The target is an XRE family transcriptional regulator from Enterobacterales, possibly a single domain of it.

Target sequence: MLKSSEVKLAKIIADLAIFLEFTSEELLDPDAAVEAMEQVAAELQLLDDEERSNLANIFIDLSNEYEGDKSEYVRDLPESLGLI

Starting antibody Fv, numbered sequentially along each chain: VH: EVQLVESGGGLVQPGGSLRLSCAASGFTRGVISQNWVRQAPGKGLEWVANIYALGGATYYVDSVRGRFTISRDNAKNSLYLQMNSLRAEDTAVYYCARLTVERIGGKRKFKVYWGQGTLVTVSS VL: DIQMTQSPSTLSASVGDRVTITCRASQSVIFLLAWYQQKPRKAPKLLIYKADDLQSGVPSRFSGSGSGTEFTLTISSLQPDDFATYYCQQLYSHPKTFGGGTKVEIK

Predicted starting complex, target first:
Amino acid sequence: MLKSSEVKLAKIIADLAIFLEFTSEELLDPDAAVEAMEQVAAELQLLDDEERSNLANIFIDLSNEYEGDKSEYVRDLPESLGLI
Amino acid sequence: EVQLVESGGGLVQPGGSLRLSCAASGFTRGVISQNWVRQAPGKGLEWVANIYALGGATYYVDSVRGRFTISRDNAKNSLYLQMNSLRAEDTAVYYCARLTVERIGGKRKFKVYWGQGTLVTVSS
Amino acid sequence: DIQMTQSPSTLSASVGDRVTITCRASQSVIFLLAWYQQKPRKAPKLLIYKADDLQSGVPSRFSGSGSGTEFTLTISSLQPDDFATYYCQQLYSHPKTFGGGTKVEIK
């Protein structure tokens, strides 16, 4: 099964979000991480209803490519990012 | 102790306006969304509107779109619903509800906190 | 909008009975469904999030199952405190529609 460009872009977003969420506060300023996630969320929230639903489904499917806490975090991204 | 307290309900004529407030205490972490949910007398629950903690997007049920505006003041830990052009069918108890997530024992746990509700009556 | 149909609308049962409430969505909501309990003149209380995640402080006699378009809330042995109205809510798309409710009454 060939992955679409949408799936690859969603995976990039998920991997960056994981970095921002799971990097220790000693190494990454929490305020900077929140500001980055705010910008990601704000841009994605400009998508229309169909686009947000599609992206949400892609994140949920992608969550199976991760383990443990990271998988749960990616599965929850649609809500955390305000897509659904 | 975690509490949500609504205020601002009352009796108003059709076409009038009201502003509901929801003050939160004890909430400081993990907010995903803040919501208004209403219940007409003797009826079921109806989701009305929400606002997301990240990005601040707002959504509305179609029957209130263009008439109601959800907003927040994070510094005051408060949620608002500005209700304009009120109709008889807007008569309901209005609840605020807050969806949160926190990590407990390595697991993500979702919670929904509810206020006590405030009654809005739209009648001639 | 996604319509949520609960059945039955009213259910009469005795203490100790196994009770099952069904919620059907007009289109798939994957696993994105919550269950609430509401007693008269009170705010709703979350029982189950995302179909099967039982909330802290909710008795283990409550359980949820299902995915896609059909979901169930089960009370394995009904207790006096469980006489209430139950609502499902889909969490997949805006508006986040509720089911019409199921009132559980004493037989």

All structures and changes in binding described here are computed, not measured.

## Light-chain Y92K

What happens with light-chain Y92K, in CDR-L3? Predicted affinity is far lower. The tyrosine hydrogen-bonds to target N57, whereas the lysine candidate cannot be placed reliably. A flexible, charged chain may be a poor substitute for the ring.

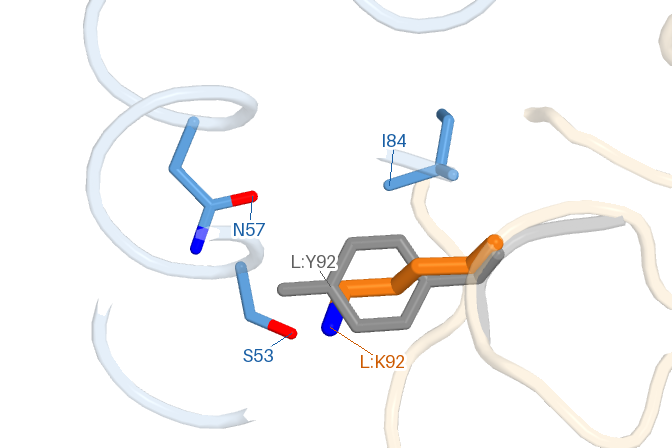
Light-chain Y92K overlaid on the parent pose near target S53, N57 and I84, with the old side chain gray, the new orange and target residues blue. Only one of the repeated predictions is pictured each time, with dashes for its possible hydrogen bonds; some don't hold up in repeat predictions, and the text doesn't count them.

## Light-chain L32W

How does light-chain L32W fare in CDR-L1? It underperforms in silico. Leucine rests against target I84, the last residue of that chain. Tryptophan yields no dependable pose, perhaps because it is too bulky.

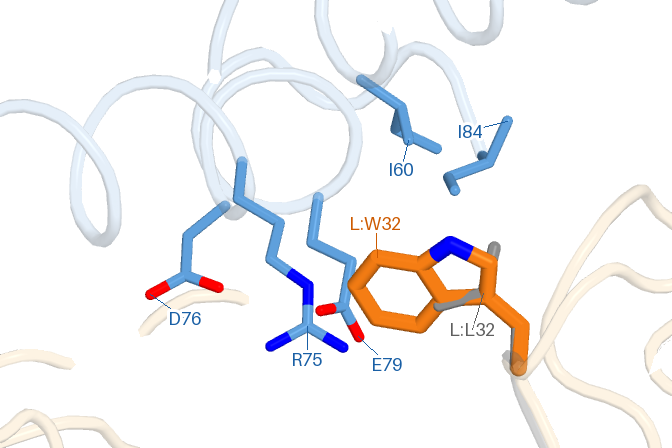
Light-chain L32W overlaid on the parent pose near target I60, E79 and I84.

## Heavy-chain Y52H

What about heavy-chain Y52H, in CDR-H2? This swap is expected to enhance affinity, and gives the new parent sequence. Histidine keeps tyrosine's contact with target G82 but loses its hydrogen bond to the I84 backbone, while light-chain Y92 gains one to target S53. The smaller ring may fit better, though the contacts hardly explain the gain.

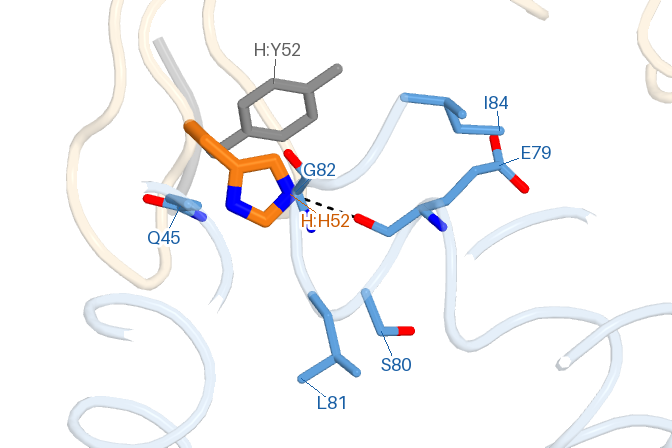
Heavy-chain Y52H beside target Q45, G82 and I84.

## Heavy-chain A53Y and F110Y

What do heavy-chain A53Y and F110Y do together? The candidate ranks lower. Position 53 only grazes target E38 either way. In CDR-H3, the new hydroxyl at 110 bonds to target D76, but packing against E79 goes, as does light-chain Y92's bond to target S53. Neither swap can be blamed individually.

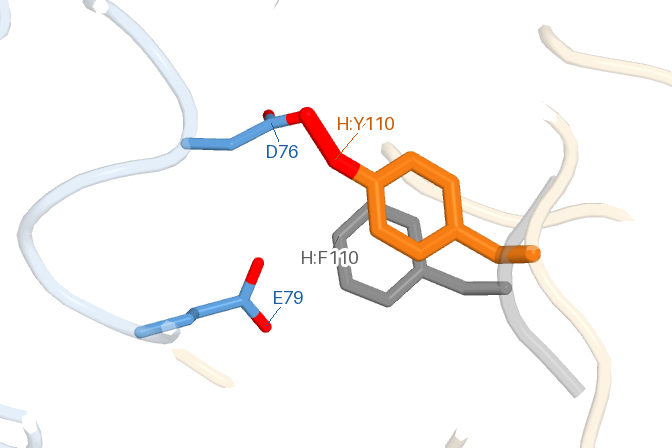
Heavy-chain F110Y beside target D76 and E79.

## Heavy-chain V101H

Does heavy-chain V101H, in CDR-H3, make a difference? Predicted affinity is essentially unchanged, so the parent sequence stays. Histidine reaches target D76, where valine made no lasting contact, but heavy-chain R108 loses its salt bridge to that same aspartate. The two effects may cancel.

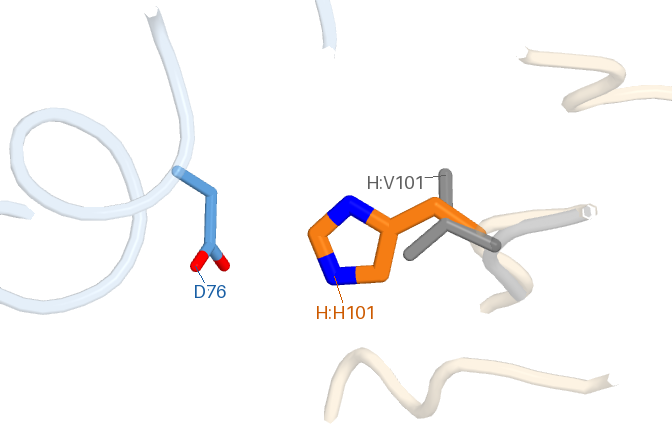
Heavy-chain V101H beside target D76.

## Light-chain L32Y

What follows from light-chain L32Y? It outperforms in silico and joins the parent sequence. Where leucine touched target I84, tyrosine spans I60, E79 and I84. Light-chain Y92 also settles against target I84, giving up its bond to N57. A single flat ring seems well sized to cover both isoleucines.

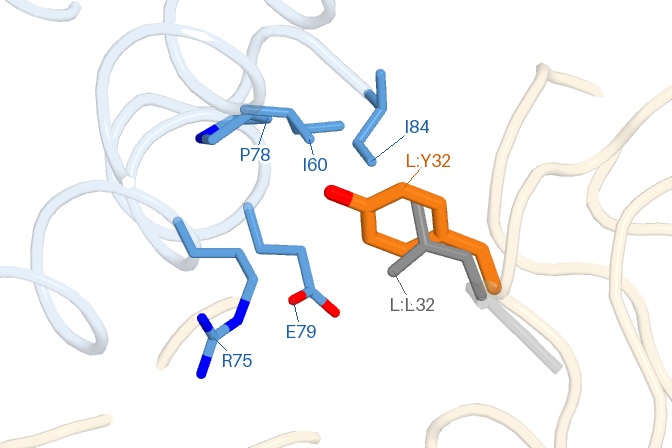
Light-chain L32Y among target I60, E79 and I84.

## Heavy-chain L54G and light-chain I30N

How does heavy-chain L54G combine with light-chain I30N? The predicted effect is negative. Glycine keeps the backbone bond to target Q45 but abandons leucine's packing on E38 and A41. Asparagine hydrogen-bonds to target N57, which isoleucine only brushed. The lost packing may outweigh that bond, though the swaps are not separated.

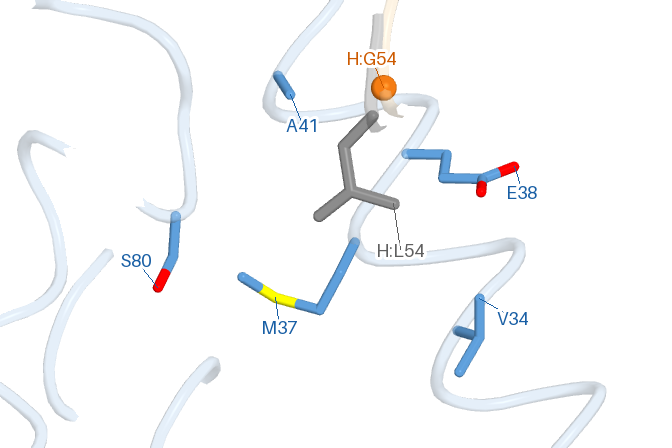
Heavy-chain L54G near target M37, E38 and A41.

## Light-chain Y32R

With target E79 nearby, what does light-chain Y32R do? It is expected to reduce affinity. Arginine forms a salt bridge with E79 and bonds to the target R75 backbone, but tyrosine's contact with I60 disappears. Light-chain K50 also loses its own bridge to target E79, so arginine probably just replaces an existing charge pair.

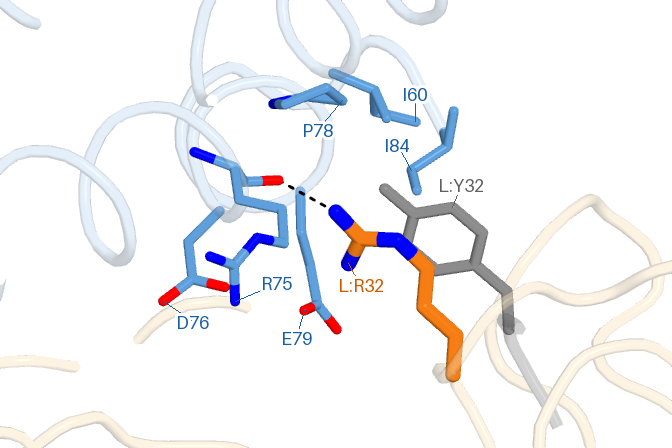
Light-chain Y32R among target I60, R75, E79 and I84.

## Heavy-chain I32Y and light-chain Y32R

And if heavy-chain I32Y accompanies light-chain Y32R? The candidate ranks far lower, and no trustworthy pose emerges. In the parent sequence, this CDR-H1 isoleucine lies against target E79 and S80. The arginine alone costs less, which suggests that the larger tyrosine adds a penalty, possibly through crowding.

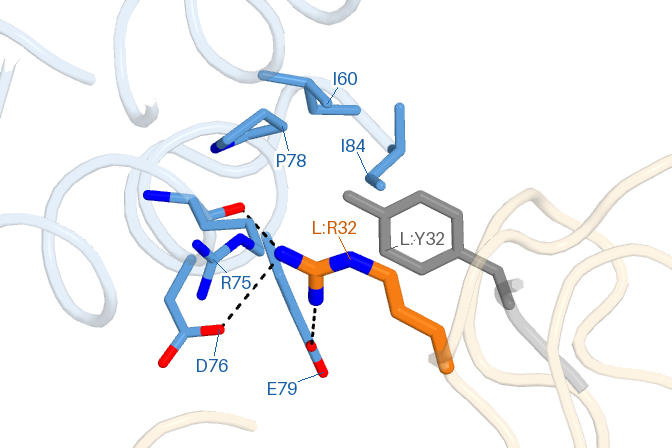
Light-chain Y32R near target I60, E79 and I84.

## Light-chain Y49F

What does light-chain Y49F, a framework swap, change? Predicted affinity is much lower. Tyrosine both hydrogen-bonds to and packs against target E79, while phenylalanine scarcely reaches it. Only a hydroxyl separates the two, so that group appears to anchor the ring to the carboxylate.

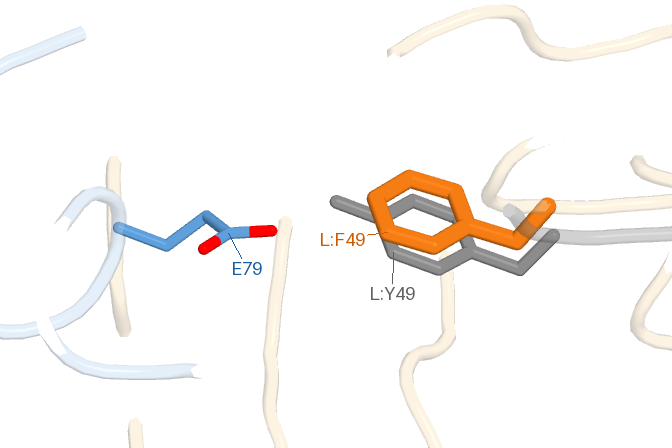
Light-chain Y49F beside target E79.

## Light-chain Y32G

Where does light-chain Y32G lead? It underperforms badly in silico, without a reliable pose. Glycine has no side chain to cover target I60, E79 and I84, and it probably leaves a gap and a looser loop.

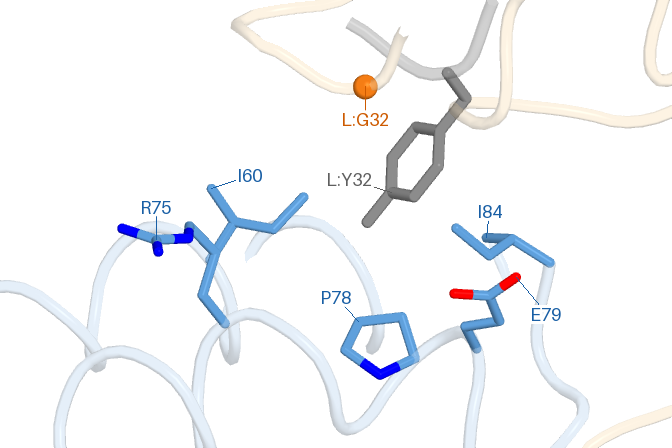
Light-chain Y32G near target I60, E79 and I84.

## Heavy-chain L54Q and light-chain I30H

How do heavy-chain L54Q and light-chain I30H compare with the parent sequence? The pair ranks lower. Glutamine retains contact with target E38 and Q45 but loses A41. Histidine bonds to target N57 and packs on I60, both previously only grazed. Leucine may suit the helix surface better, although either swap could be responsible.

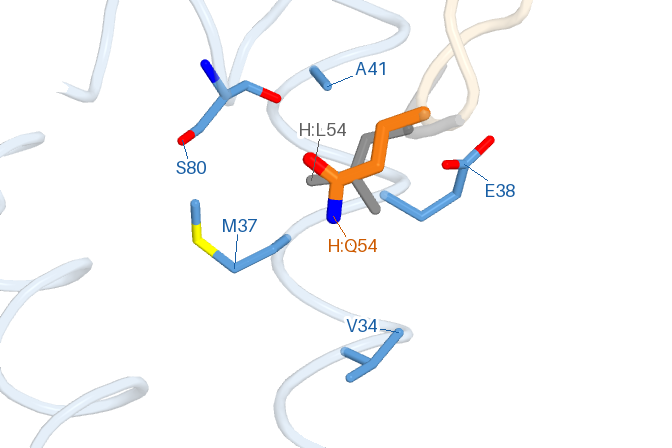
Heavy-chain L54Q near target M37, E38 and A41.

## Light-chain I30A and Y32E

What comes of light-chain I30A with Y32E? The predicted effect is strongly negative. Alanine loses an already faint contact. Glutamate still touches target I84, but gives up I60 and puts a negative charge beside E79. Repulsion and lost packing are plausible causes, though alanine's share is unknown.

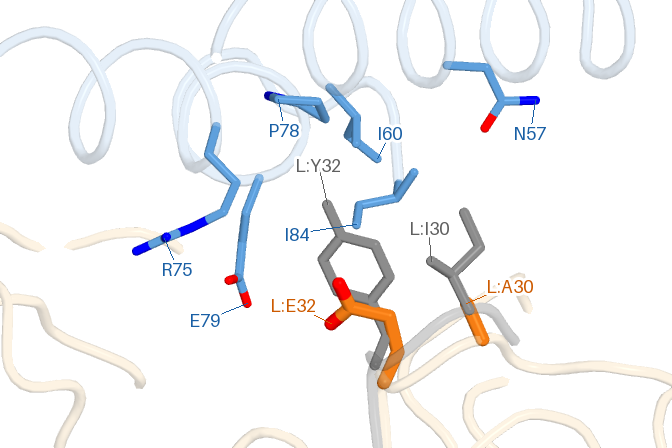
Light-chain Y32E and I30A near target N57, I60, E79 and I84.

## Heavy-chain S33W and F110G

What happens when heavy-chain S33W is paired with F110G? Predicted affinity is higher, and both enter the parent sequence. Serine made no stable contact, whereas tryptophan in CDR-H1 covers target G82 and I84 and bonds to the I84 backbone. Glycine surrenders phenylalanine's packing on target D76 and E79, while heavy-chain H52 gains contacts with target Q45 and S80. Removing one ring may make room for another, but only the pair is tested.

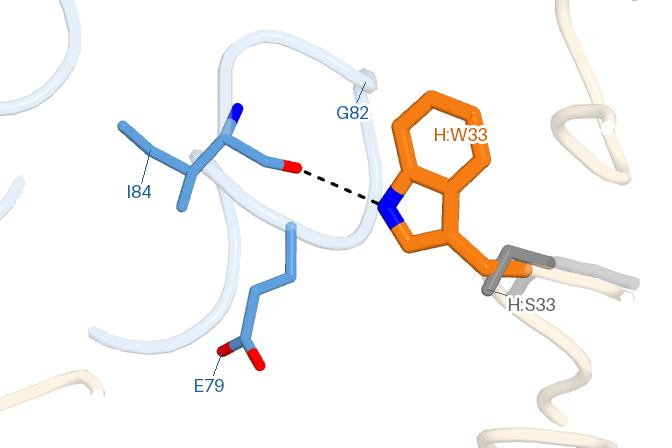
Heavy-chain S33W near target E79, G82 and I84.

## Heavy-chain V101H and light-chain K96R

How does heavy-chain V101H fare now, alongside light-chain K96R? The candidate ranks higher, and both swaps are kept. Valine only skimmed target D76, but histidine packs against and hydrogen-bonds to both D76 and E79. In CDR-L3, arginine bonds to the backbone of target I84, which lysine hardly reached. Histidine, neutral earlier, may benefit from the space vacated by heavy-chain F110, or arginine may supply the gain.

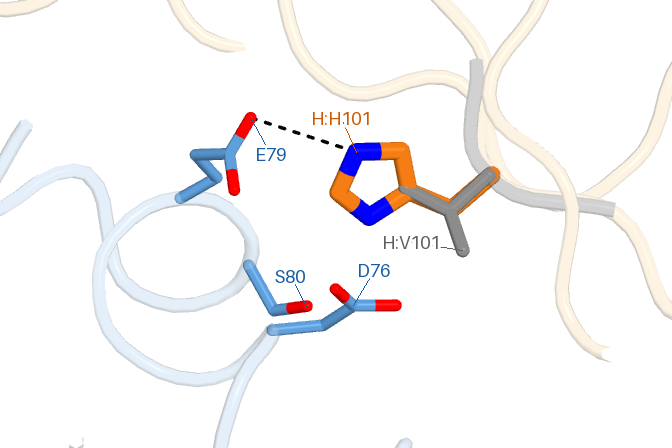
Heavy-chain V101H near target D76, E79 and S80.

## Heavy-chain H52Y and K107R

What about heavy-chain H52Y with K107R? This pair is expected to reduce affinity sharply. Arginine preserves lysine's salt bridge to target E72. Tyrosine packs more widely than histidine and keeps the bond to the target S80 backbone, but loses those to Q45 and the E79 and G82 backbones. Heavy-chain W33 also stops packing on target I84. Position 52 is the likelier cause, since histidine also outranked tyrosine when swapped alone.

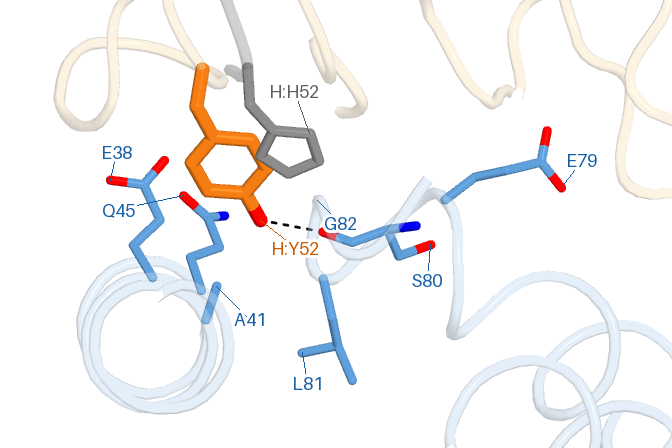
Heavy-chain H52Y among target Q45, E79, S80 and G82.

## What the target wants

The best design carries heavy-chain S33W, Y52H, V101H and F110G with light-chain L32Y and K96R. It ranks far above the start, and its interface is modelled with confidence.

Final sequence: VH: EVQLVESGGGLVQPGGSLRLSCAASGFTRGVIWQNWVRQAPGKGLEWVANIHALGGATYYVDSVRGRFTISRDNAKNSLYLQMNSLRAEDTAVYYCARLTHERIGGKRKGKVYWGQGTLVTVSS VL: DIQMTQSPSTLSASVGDRVTITCRASQSVIFYLAWYQQKPRKAPKLLIYKADDLQSGVPSRFSGSGSGTEFTLTISSLQPDDFATYYCQQLYSHPRTFGGGTKVEIK

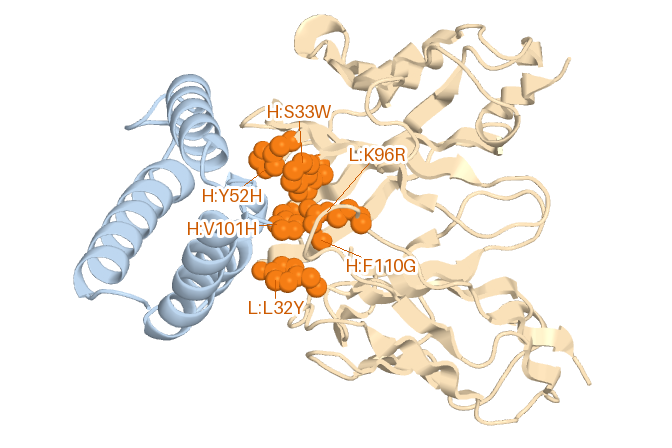
The final complex, with the target pale blue, the binder pale orange and side chains that differ from the start as orange spheres.

The predictions favor enclosing the target's C-terminal end with rings and hydrogen-bond donors. Light-chain Y32 covers target I60, E79 and I84. Heavy-chain W33 and light-chain R96 bond to the target I84 backbone, while light-chain Y92 packs on its side chain. The compact heavy-chain H52 links target Q45 to the backbone around S80.

The target's acidic residues are best met with donors and positive charges. Light-chain Y49 and K50 and heavy-chain H101 converge on target E79, with the last two also reaching D76. Heavy-chain R103, K107 and R108 pair with target D69, E72, E21 and D76. Hydrophobic packing comes from heavy-chain I32 and L54 and light-chain F31.

The predictions disfavor removing the light-chain Y49 hydroxyl, putting lysine at light-chain 92, and placing tryptophan, glycine or a charged residue at light-chain 32. Tyrosine at heavy-chain 32 or 52 also looks unfavorable. Several candidates gain a hydrogen bond or salt bridge yet rank lower, so each new contact must be weighed against those it displaces.